The target is a DinB-like domain-containing protein from Planctomycetales.

Target sequence: MQDELKLPLQQIRTAREYTLSLLEDLQPEEWYQMPSPPISHIAWQVGHIAMAQFRLCLERLRNLQPGDWDLISKNFLRTFAKGTVPAEDLSDYPKPDEIEAVLHRVYDAVLKEIPNYEEHDLEVPFRNPHPIFKTKKEALFFSAQHEMLHAGQIGILRRLLGKSPVR

Starting minibinder: MSFLSEYEEDLLREFASALNYADGDISKLKQLDDKDELKSYAEFVIKLKKDDPGFDFDDYGIDDDDIAFVYRIYAALSQ

Predicted complex (target, then binder):
């Protein structure tokens, strides 16, 4: 693995470990509870983390490939896309076990594929830079930052549900 | 000049990624998307190009060769 990838991969692992720690003591029904004011719920936050990691670390880095729909379905990507509103009708959401399975499959794929990327490809700017990241390397760093941002929102949701803070 | 919704931007980037994988080969695209999906994506790109001739597809990773390929996809699926 190239030295330039060690830090972003470590940050991705650290963010994931924190996310998982926030989920350990939650009952399945708590994933869909929207504390007042009803802005979000844990299921959306976790699904959104999985969706974003796929986009930032896989799709942006090496384009789509046929096996990707075994990692994460198009329906999952649409359900948890940026800008969607956590739905009042919970029948449209996967169960927590299904969301966690996607979260783990995408993460495992990232840890297997990222170490094989060439350093010079990582520094080439995107033609249409995202407001926050301009290169593939920056997208990897942003994936970790994005997960921590949403883990923080999970932390707030936990406290509003009466759970003890993890940090 | 057209402003895409976040949903439309996601679709365009997703399709661009699929086009780059396929590299001009329609049979490779069919490994990712079914016939109806491919036709819908192709129609979206063609309509956007027609409605906004100044739209910069290069910003989404879709170059002139990709655009030509999109027209071939649409023609093949509209038989």
């Amino acid at each position: 693995m190239q030295d330039e990838l060690k830090l972003p991969l470590q940050q991705i692992r650290t963010a994931r470990e924190y996310t998982l720690s926030l989920l350990e003591d939650l009952q399945p029904e708590e994933w869909y509870q929207m504390p007042s004011p009803p802005i979000s719920h844990i299921a959306w936050q976790v699904g959104h983390i999985a969706m974003a990691q796929f986009r930032l670390c896989l799709e942006r880095l090496r384009n789509l490939q046929p096996g990707d729909w075994d990692l994460i379905s198009k329906n999952f990507l649409r359900t948890f896309a940026k800008g969607t509103v956590p739905a009042e009708d919970l029948s449209d959401y996967p169960k927590p076990d299904e969301i966690e399975a996607v979260l783990h499959r995408v993460y495992d794929a990232v840890l297997k594929e990222i170490p094989n990327y060439e350093e010079h490809d990582l520094e080439v700017p995107f033609r249409n830079p995202h407001p926050i990241f301009k290169t593939k390397k920056e997208a990897l760093f942003f994936s970790a930052q994005h997960e921590m941002l949403h883990a923080g929102q999970i932390g707030i949701l936990r406290r509003l549900l009466g759970k003890s803070p993890v940090r | 000049m057209s402003f895409l919704s976040e949903y439309e931007e996601d679709l365009l980037r997703e399709f661009a990624s699929a086009l780059n994988y396929a590299d001009g080969d329609i049979s490779k695209l069919k490994q990712l998307d079914d016939k109806d999906e491919l036709k819908s994506y192709a129609e979206f790109v063609i309509k956007l190009k027609k409605d906004d001739p100044g739209f910069d597809f290069d910003d989404y990773g879709i170059d002139d060769d990709d655009i030509a390929f999109v027209y071939r996809i649409y023609a093949a699926l509209s038989q």

Nothing here was measured, as all structures and outcomes are computed predictions.

The first mutant was R13Q, which was predicted to help binding and became the current lead. In helix 1 of the binder, R13 had sat near the like-charged target R60, whereas glutamine only brushed target E59 and R60. Removing that repulsion probably helped, and binder E14 also gained a salt bridge to target R55.

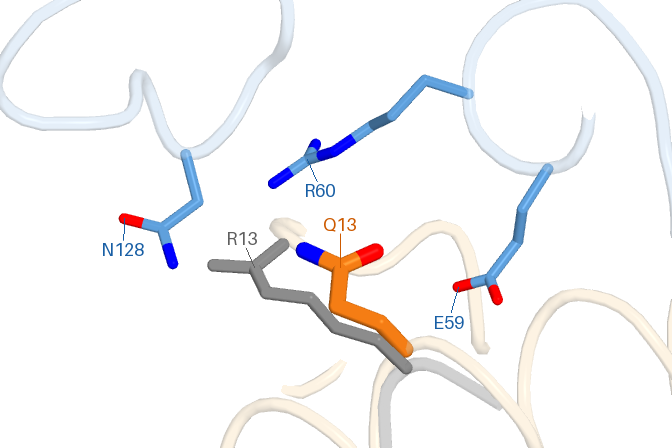
R13Q near target E59, R60 and N128, with the old side chain gray, the new one orange and target residues blue. Each close-up shows one of several predicted models, with close polar atoms joined by dashes; the description keeps to bonds found in a majority of the models.

The S17I variant showed greatly reduced predicted binding and was dropped. This helix 1 serine had rested against target L64 and hydrogen-bonded to its backbone. Isoleucine is bulkier and has no hydroxyl, which may explain why the model could not place the binder reliably.

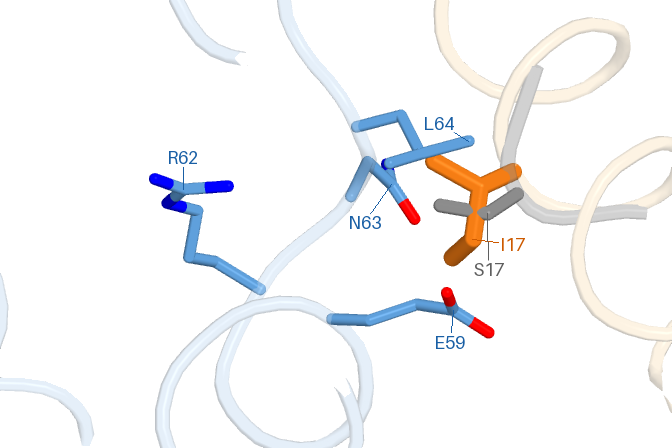
S17I overlaid on the lead's pose, near target E59, N63 and L64.

The D33Y/I73V mutant was predicted to bind more tightly and took over as the current lead. Loop residue 33 traded a salt bridge with target K74 for aromatic packing against K74 and W69. Position 73, in helix 4, had no lasting target contact either way, so tyrosine was the likelier contributor, though neither swap was tried alone.

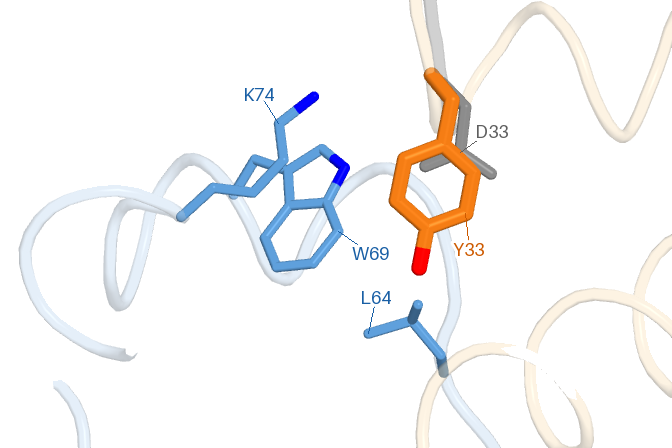
D33Y beside target L64, W69 and K74.

With E14R/Y41H/D58N, the binder was expected to bind far less avidly, and the lead stayed. In helix 1, E14 had formed salt bridges with target R55 and R78; arginine paired with target E59 instead but put a positive charge beside R55. In helix 3, H41 lost the tyrosine's hydrogen bond to target R78, while loop residue N58 gained a backbone hydrogen bond to target R127. The charge reversal was a plausible culprit among the three.

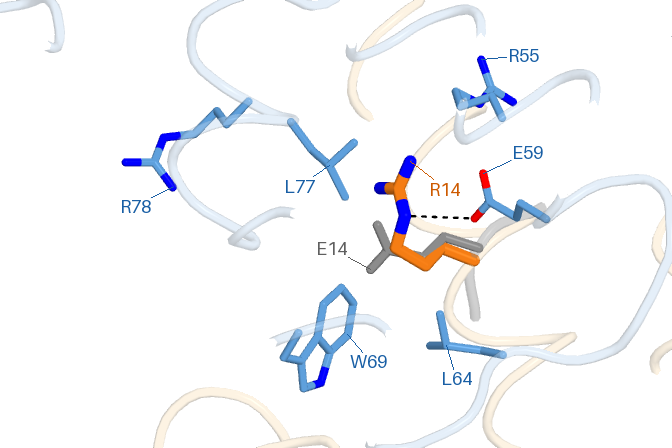
E14R among target R55, E59, L77 and R78.

Modelling E6K/L11Y/L32I suggested poorer binding, so it was set aside. In helix 1, K6 still lay against target K82, now with the same charge, and Y11 lost the leucine's packing on target R78. In helix 2, I32 kept its contacts with target L64, Q65 and P66 but lost a backbone hydrogen bond to K74. Any of these could have contributed.

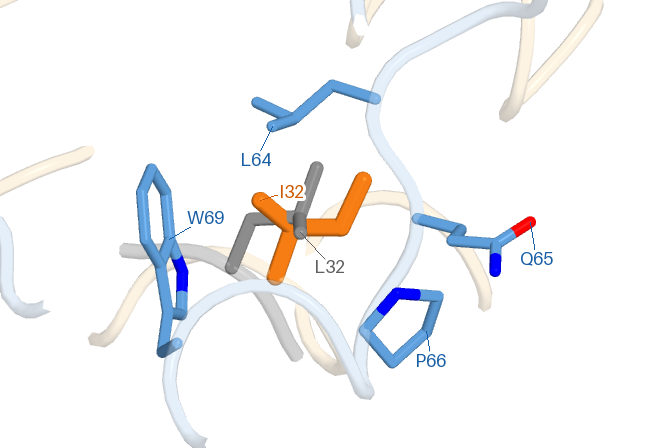
L32I against target L64, Q65, P66 and W69.

A18E was likely a major setback and was not kept. The helix 1 alanine had just grazed target L64, and the mutant gave no dependable model of the complex. A larger, charged side chain probably fitted badly beside that hydrophobic residue.

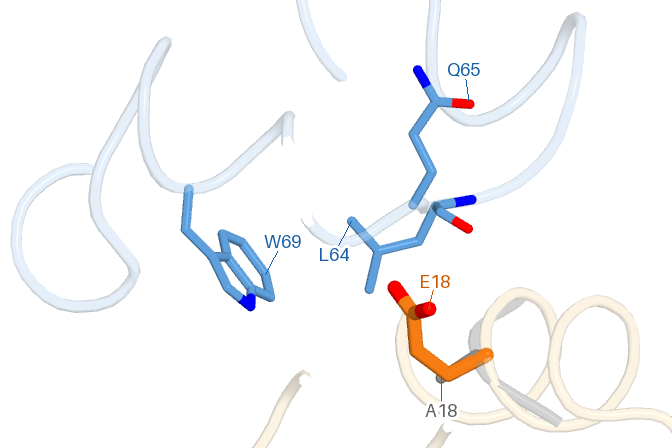
A18E overlaid on the lead's pose, near target L64, Q65 and W69.

Next came D10E, which neither helped nor hurt predicted binding, leaving the lead unchanged. The helix 1 aspartate had formed a salt bridge with target R55. The longer glutamate instead lay against target K82 and hydrogen-bonded to its backbone, apparently an even trade.

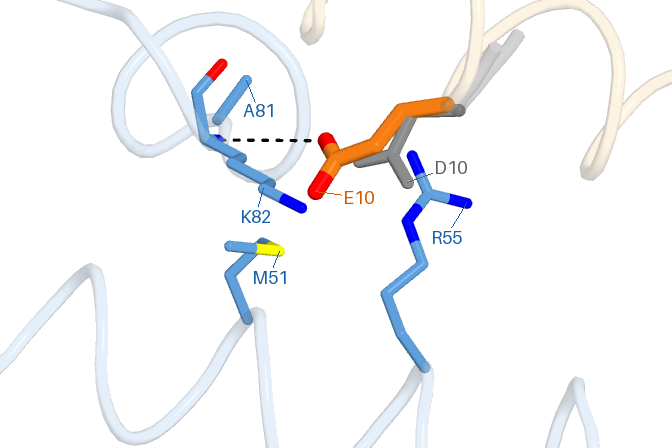
D10E near target M51, R55, A81 and K82.

The D10E/Q31E/Y41F variant showed improved predicted binding and became the current lead. E10 again moved from target R55 to K82, and E31 in helix 2 packed on target P66 as glutamine had. F41 gave up the hydrogen bond to target R78, while binder D58 gained a salt bridge with target R127. Since D10E alone had been neutral, the gain presumably needed one or both of the other swaps, but the contacts did not show which.

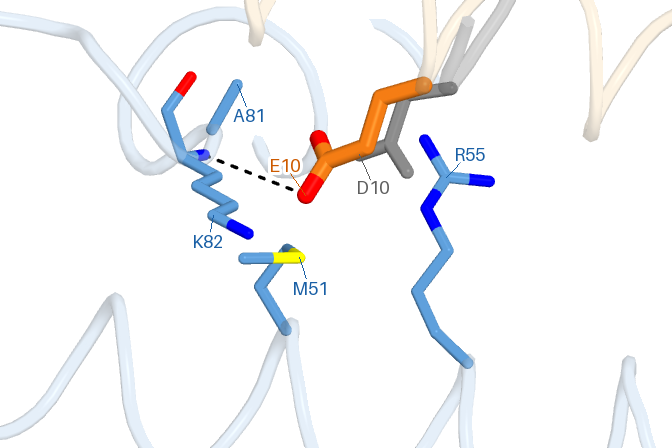
D10E in the triple mutant, near target R55, A81 and K82.

The E14M/Y33I/D59Q mutant was predicted to bind much less tightly than the current lead and was discarded. No reliable complex emerged. Methionine could not replace the salt bridges from E14 to target R55 and R78, and isoleucine removed the ring that had lain on target W69 and K74. Binder D59, in a loop, had bonded to target N128 through its backbone, making that swap a less obvious cause.

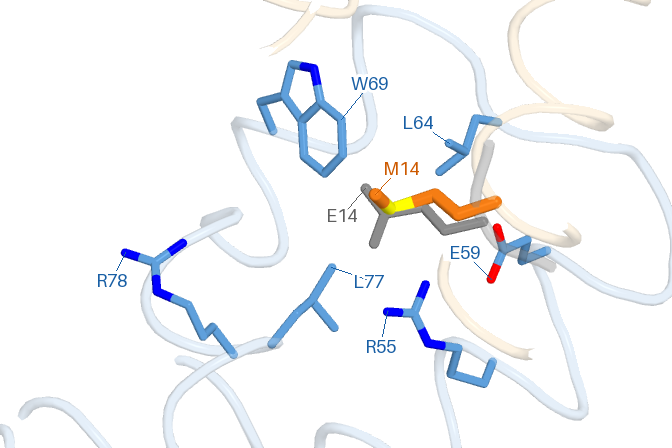
E14M near target R55, E59, W69 and R78.

With D59A, the binder was expected to bind much as before, and the lead was retained. The hydrogen bond to target N128 ran from backbone to backbone and survived, suggesting that the aspartate side chain added little.

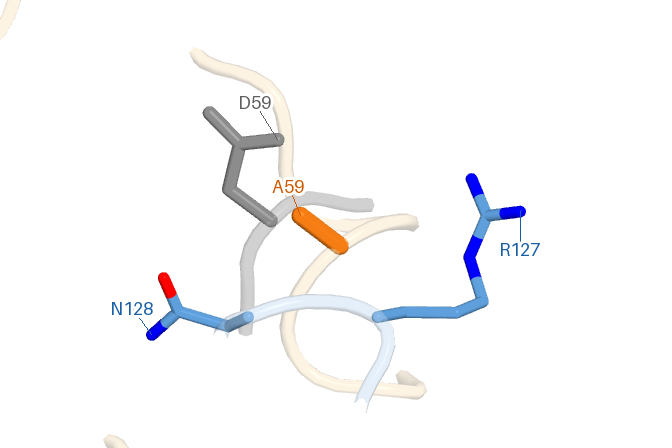
D59A beside target R127 and N128.

Modelling Y21L suggested far poorer binding, and the tyrosine was kept. Its ring, on helix 1, had packed against target P66, whereas leucine only skimmed target L64 and Q65. Aromatic rings stack well on proline, and hydrophobicity alone seemed to be no substitute.

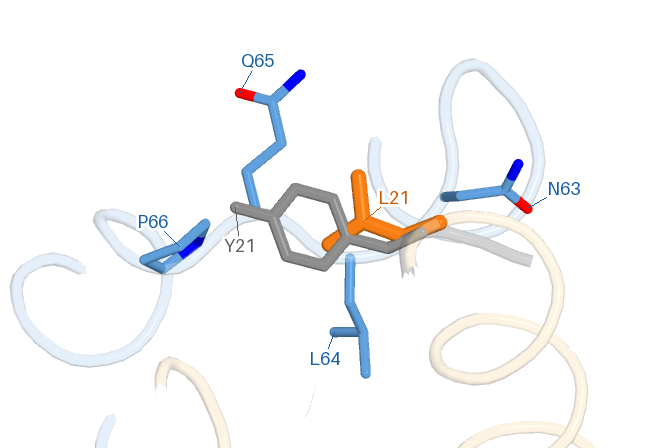
Y21L near target N63, L64, Q65 and P66.

D51E was likely a wash and was not carried forward. Neither acid made a persistent target contact from this helix 3 position, so a swap that kept the charge presumably had little to alter.

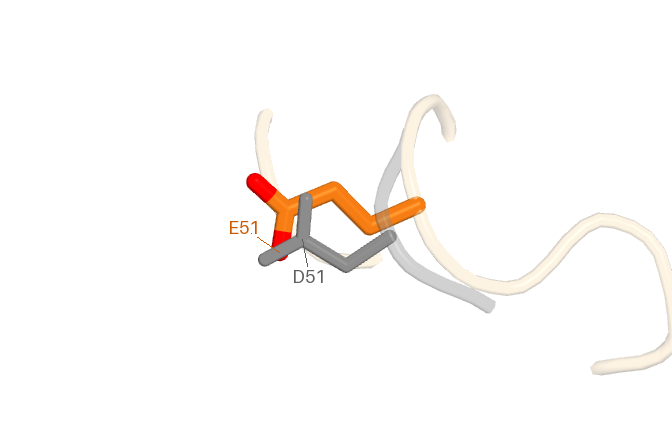
D51E, with no target residue close enough to draw.

L32P was predicted to hurt binding severely and was dropped. The leucine had nestled against target L64, Q65 and P66, with backbone hydrogen bonds to W69 and K74. Proline has no amide hydrogen to donate and can distort a helix, which may be why the mutant had no convincing bound position.

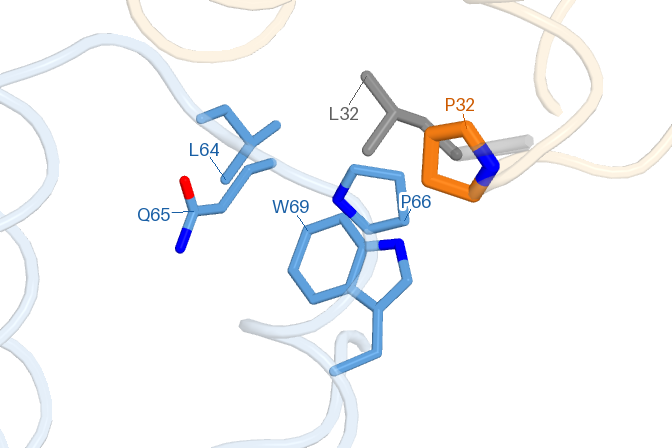
L32P overlaid on the lead's pose, near target L64, Q65, P66 and W69.

The Q13N/E14D variant showed sharply reduced predicted binding, so the lead stood. N13 made the same faint contacts as glutamine. D14 kept the salt bridge to target R55 but lost the one to R78, and binder Y7 and E10 also lost packing on the target. Aspartate was probably too short to serve both arginines.

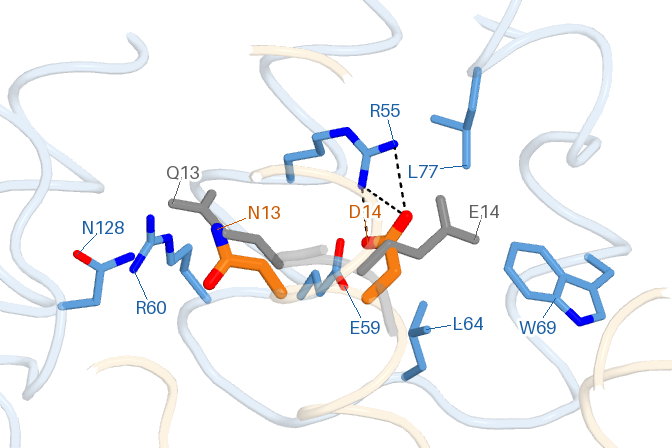
Q13N/E14D near target R55, E59, R60 and N128.

The Y21A/F41R/D59S mutant was predicted to bind far less tightly and was set aside. A21 touched target N63 but left P66, R41 brought a positive charge near target K74, and S59 preserved the backbone bond to target N128. Given the Y21L result, losing the ring probably accounted for much of the drop.

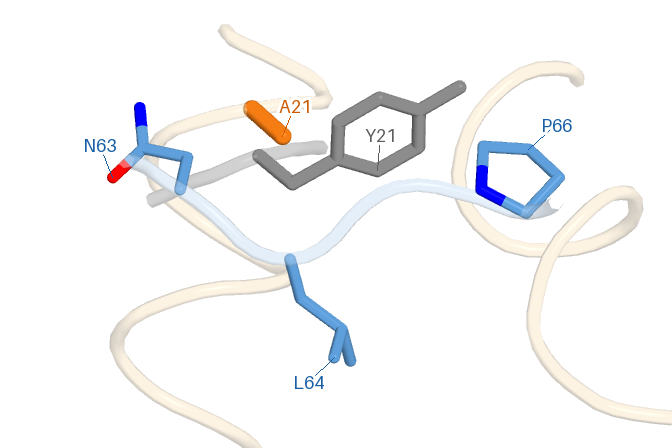
Y21A near target N63, L64 and P66.

With E6P/L32H, the binder was expected to bind much less avidly, and neither swap was kept. The complex could not be modelled with confidence. Proline may have disturbed helix 1 where E6 had met target K82, while the more polar histidine may have been a poor match for the leucine's site on target L64 and P66.

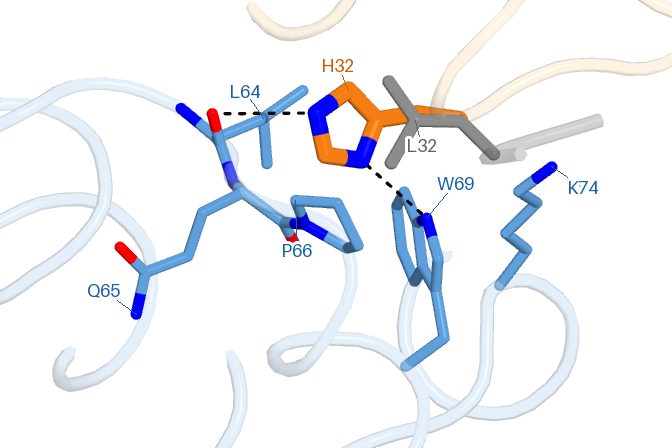
L32H near target L64, Q65, P66, W69 and K74.

Modelling E6L/S17G suggested poorer binding, and the lead did not change. L6 still packed on target K82, but G17 lost the hydrogen bond to the backbone of target L64 and the contact with E59. Together with S17I, this pointed to a need for a small hydroxyl side chain, although E6L may have shared the blame.

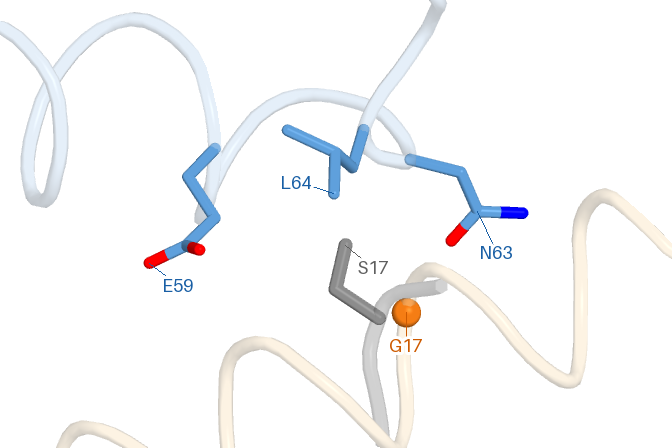
S17G beside target E59, N63 and L64.

E6Y/E10W/E31S was likely a wash and was not adopted. Y6 stayed on target K82, and W10 spread across target M51, R55, L77, R78, A81 and K82. However, the hydrogen bond to the K82 backbone disappeared, S31 nearly lost touch with target P66, and binder Y7 came off target R78. Gains and losses may have cancelled.

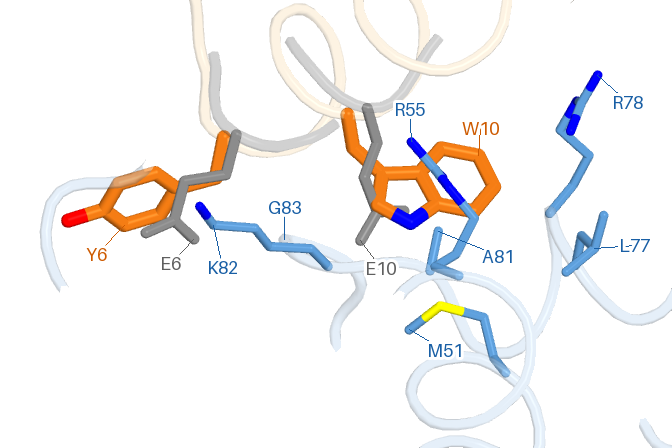
E6Y/E10W near target M51, R55, L77, R78, A81 and K82.

The best design overall carried D10E/R13Q/Q31E/D33Y/Y41F/I73V. It was predicted to bind far better than the starting minibinder, with a confidently modelled interface.

Final sequence: MSFLSEYEEELLQEFASALNYADGDISKLKELYDKDELKSFAEFVIKLKKDDPGFDFDDYGIDDDDIAFVYRVYAALSQ

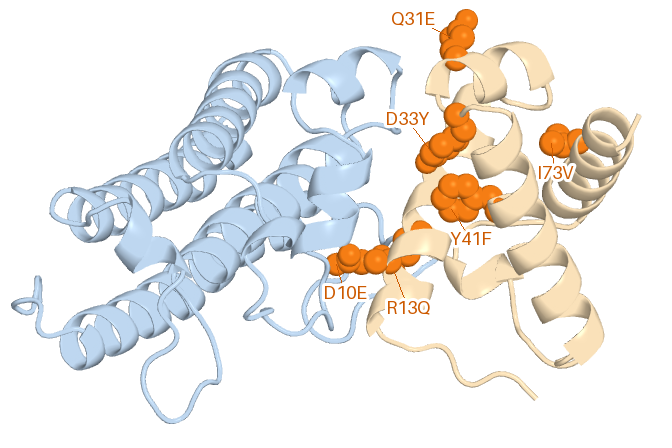
The final complex, with the target pale blue, the binder pale orange and side chains that differ from the start as orange spheres.

Against this target, the predictions favored a binder that covers the stretch from L64 to P66 and the nearby W69 and K74. On the binder, that meant serine at 17 to bond to the target backbone, alanine at 18, an aromatic ring at 21 and leucine at 32. Tyrosine at 33 also appeared useful, on evidence from combined swaps. Glutamate at 14 seemed to have the charge and reach for target R55 and R78, and neutral glutamine was preferred to arginine at 13. Binder Y7 and L11 added packing on target R78, while E37 and D58 paired with target K74 and R127.

Binder positions 10, 51 and 59 tolerated the single swaps tried, and more contacts did not necessarily improve predicted binding. The predictions argued against positive charge beside the target's arginines, bulk at 17 or 18, proline at 32, loss of the ring at 21, and probably any shortening or neutralizing of E14.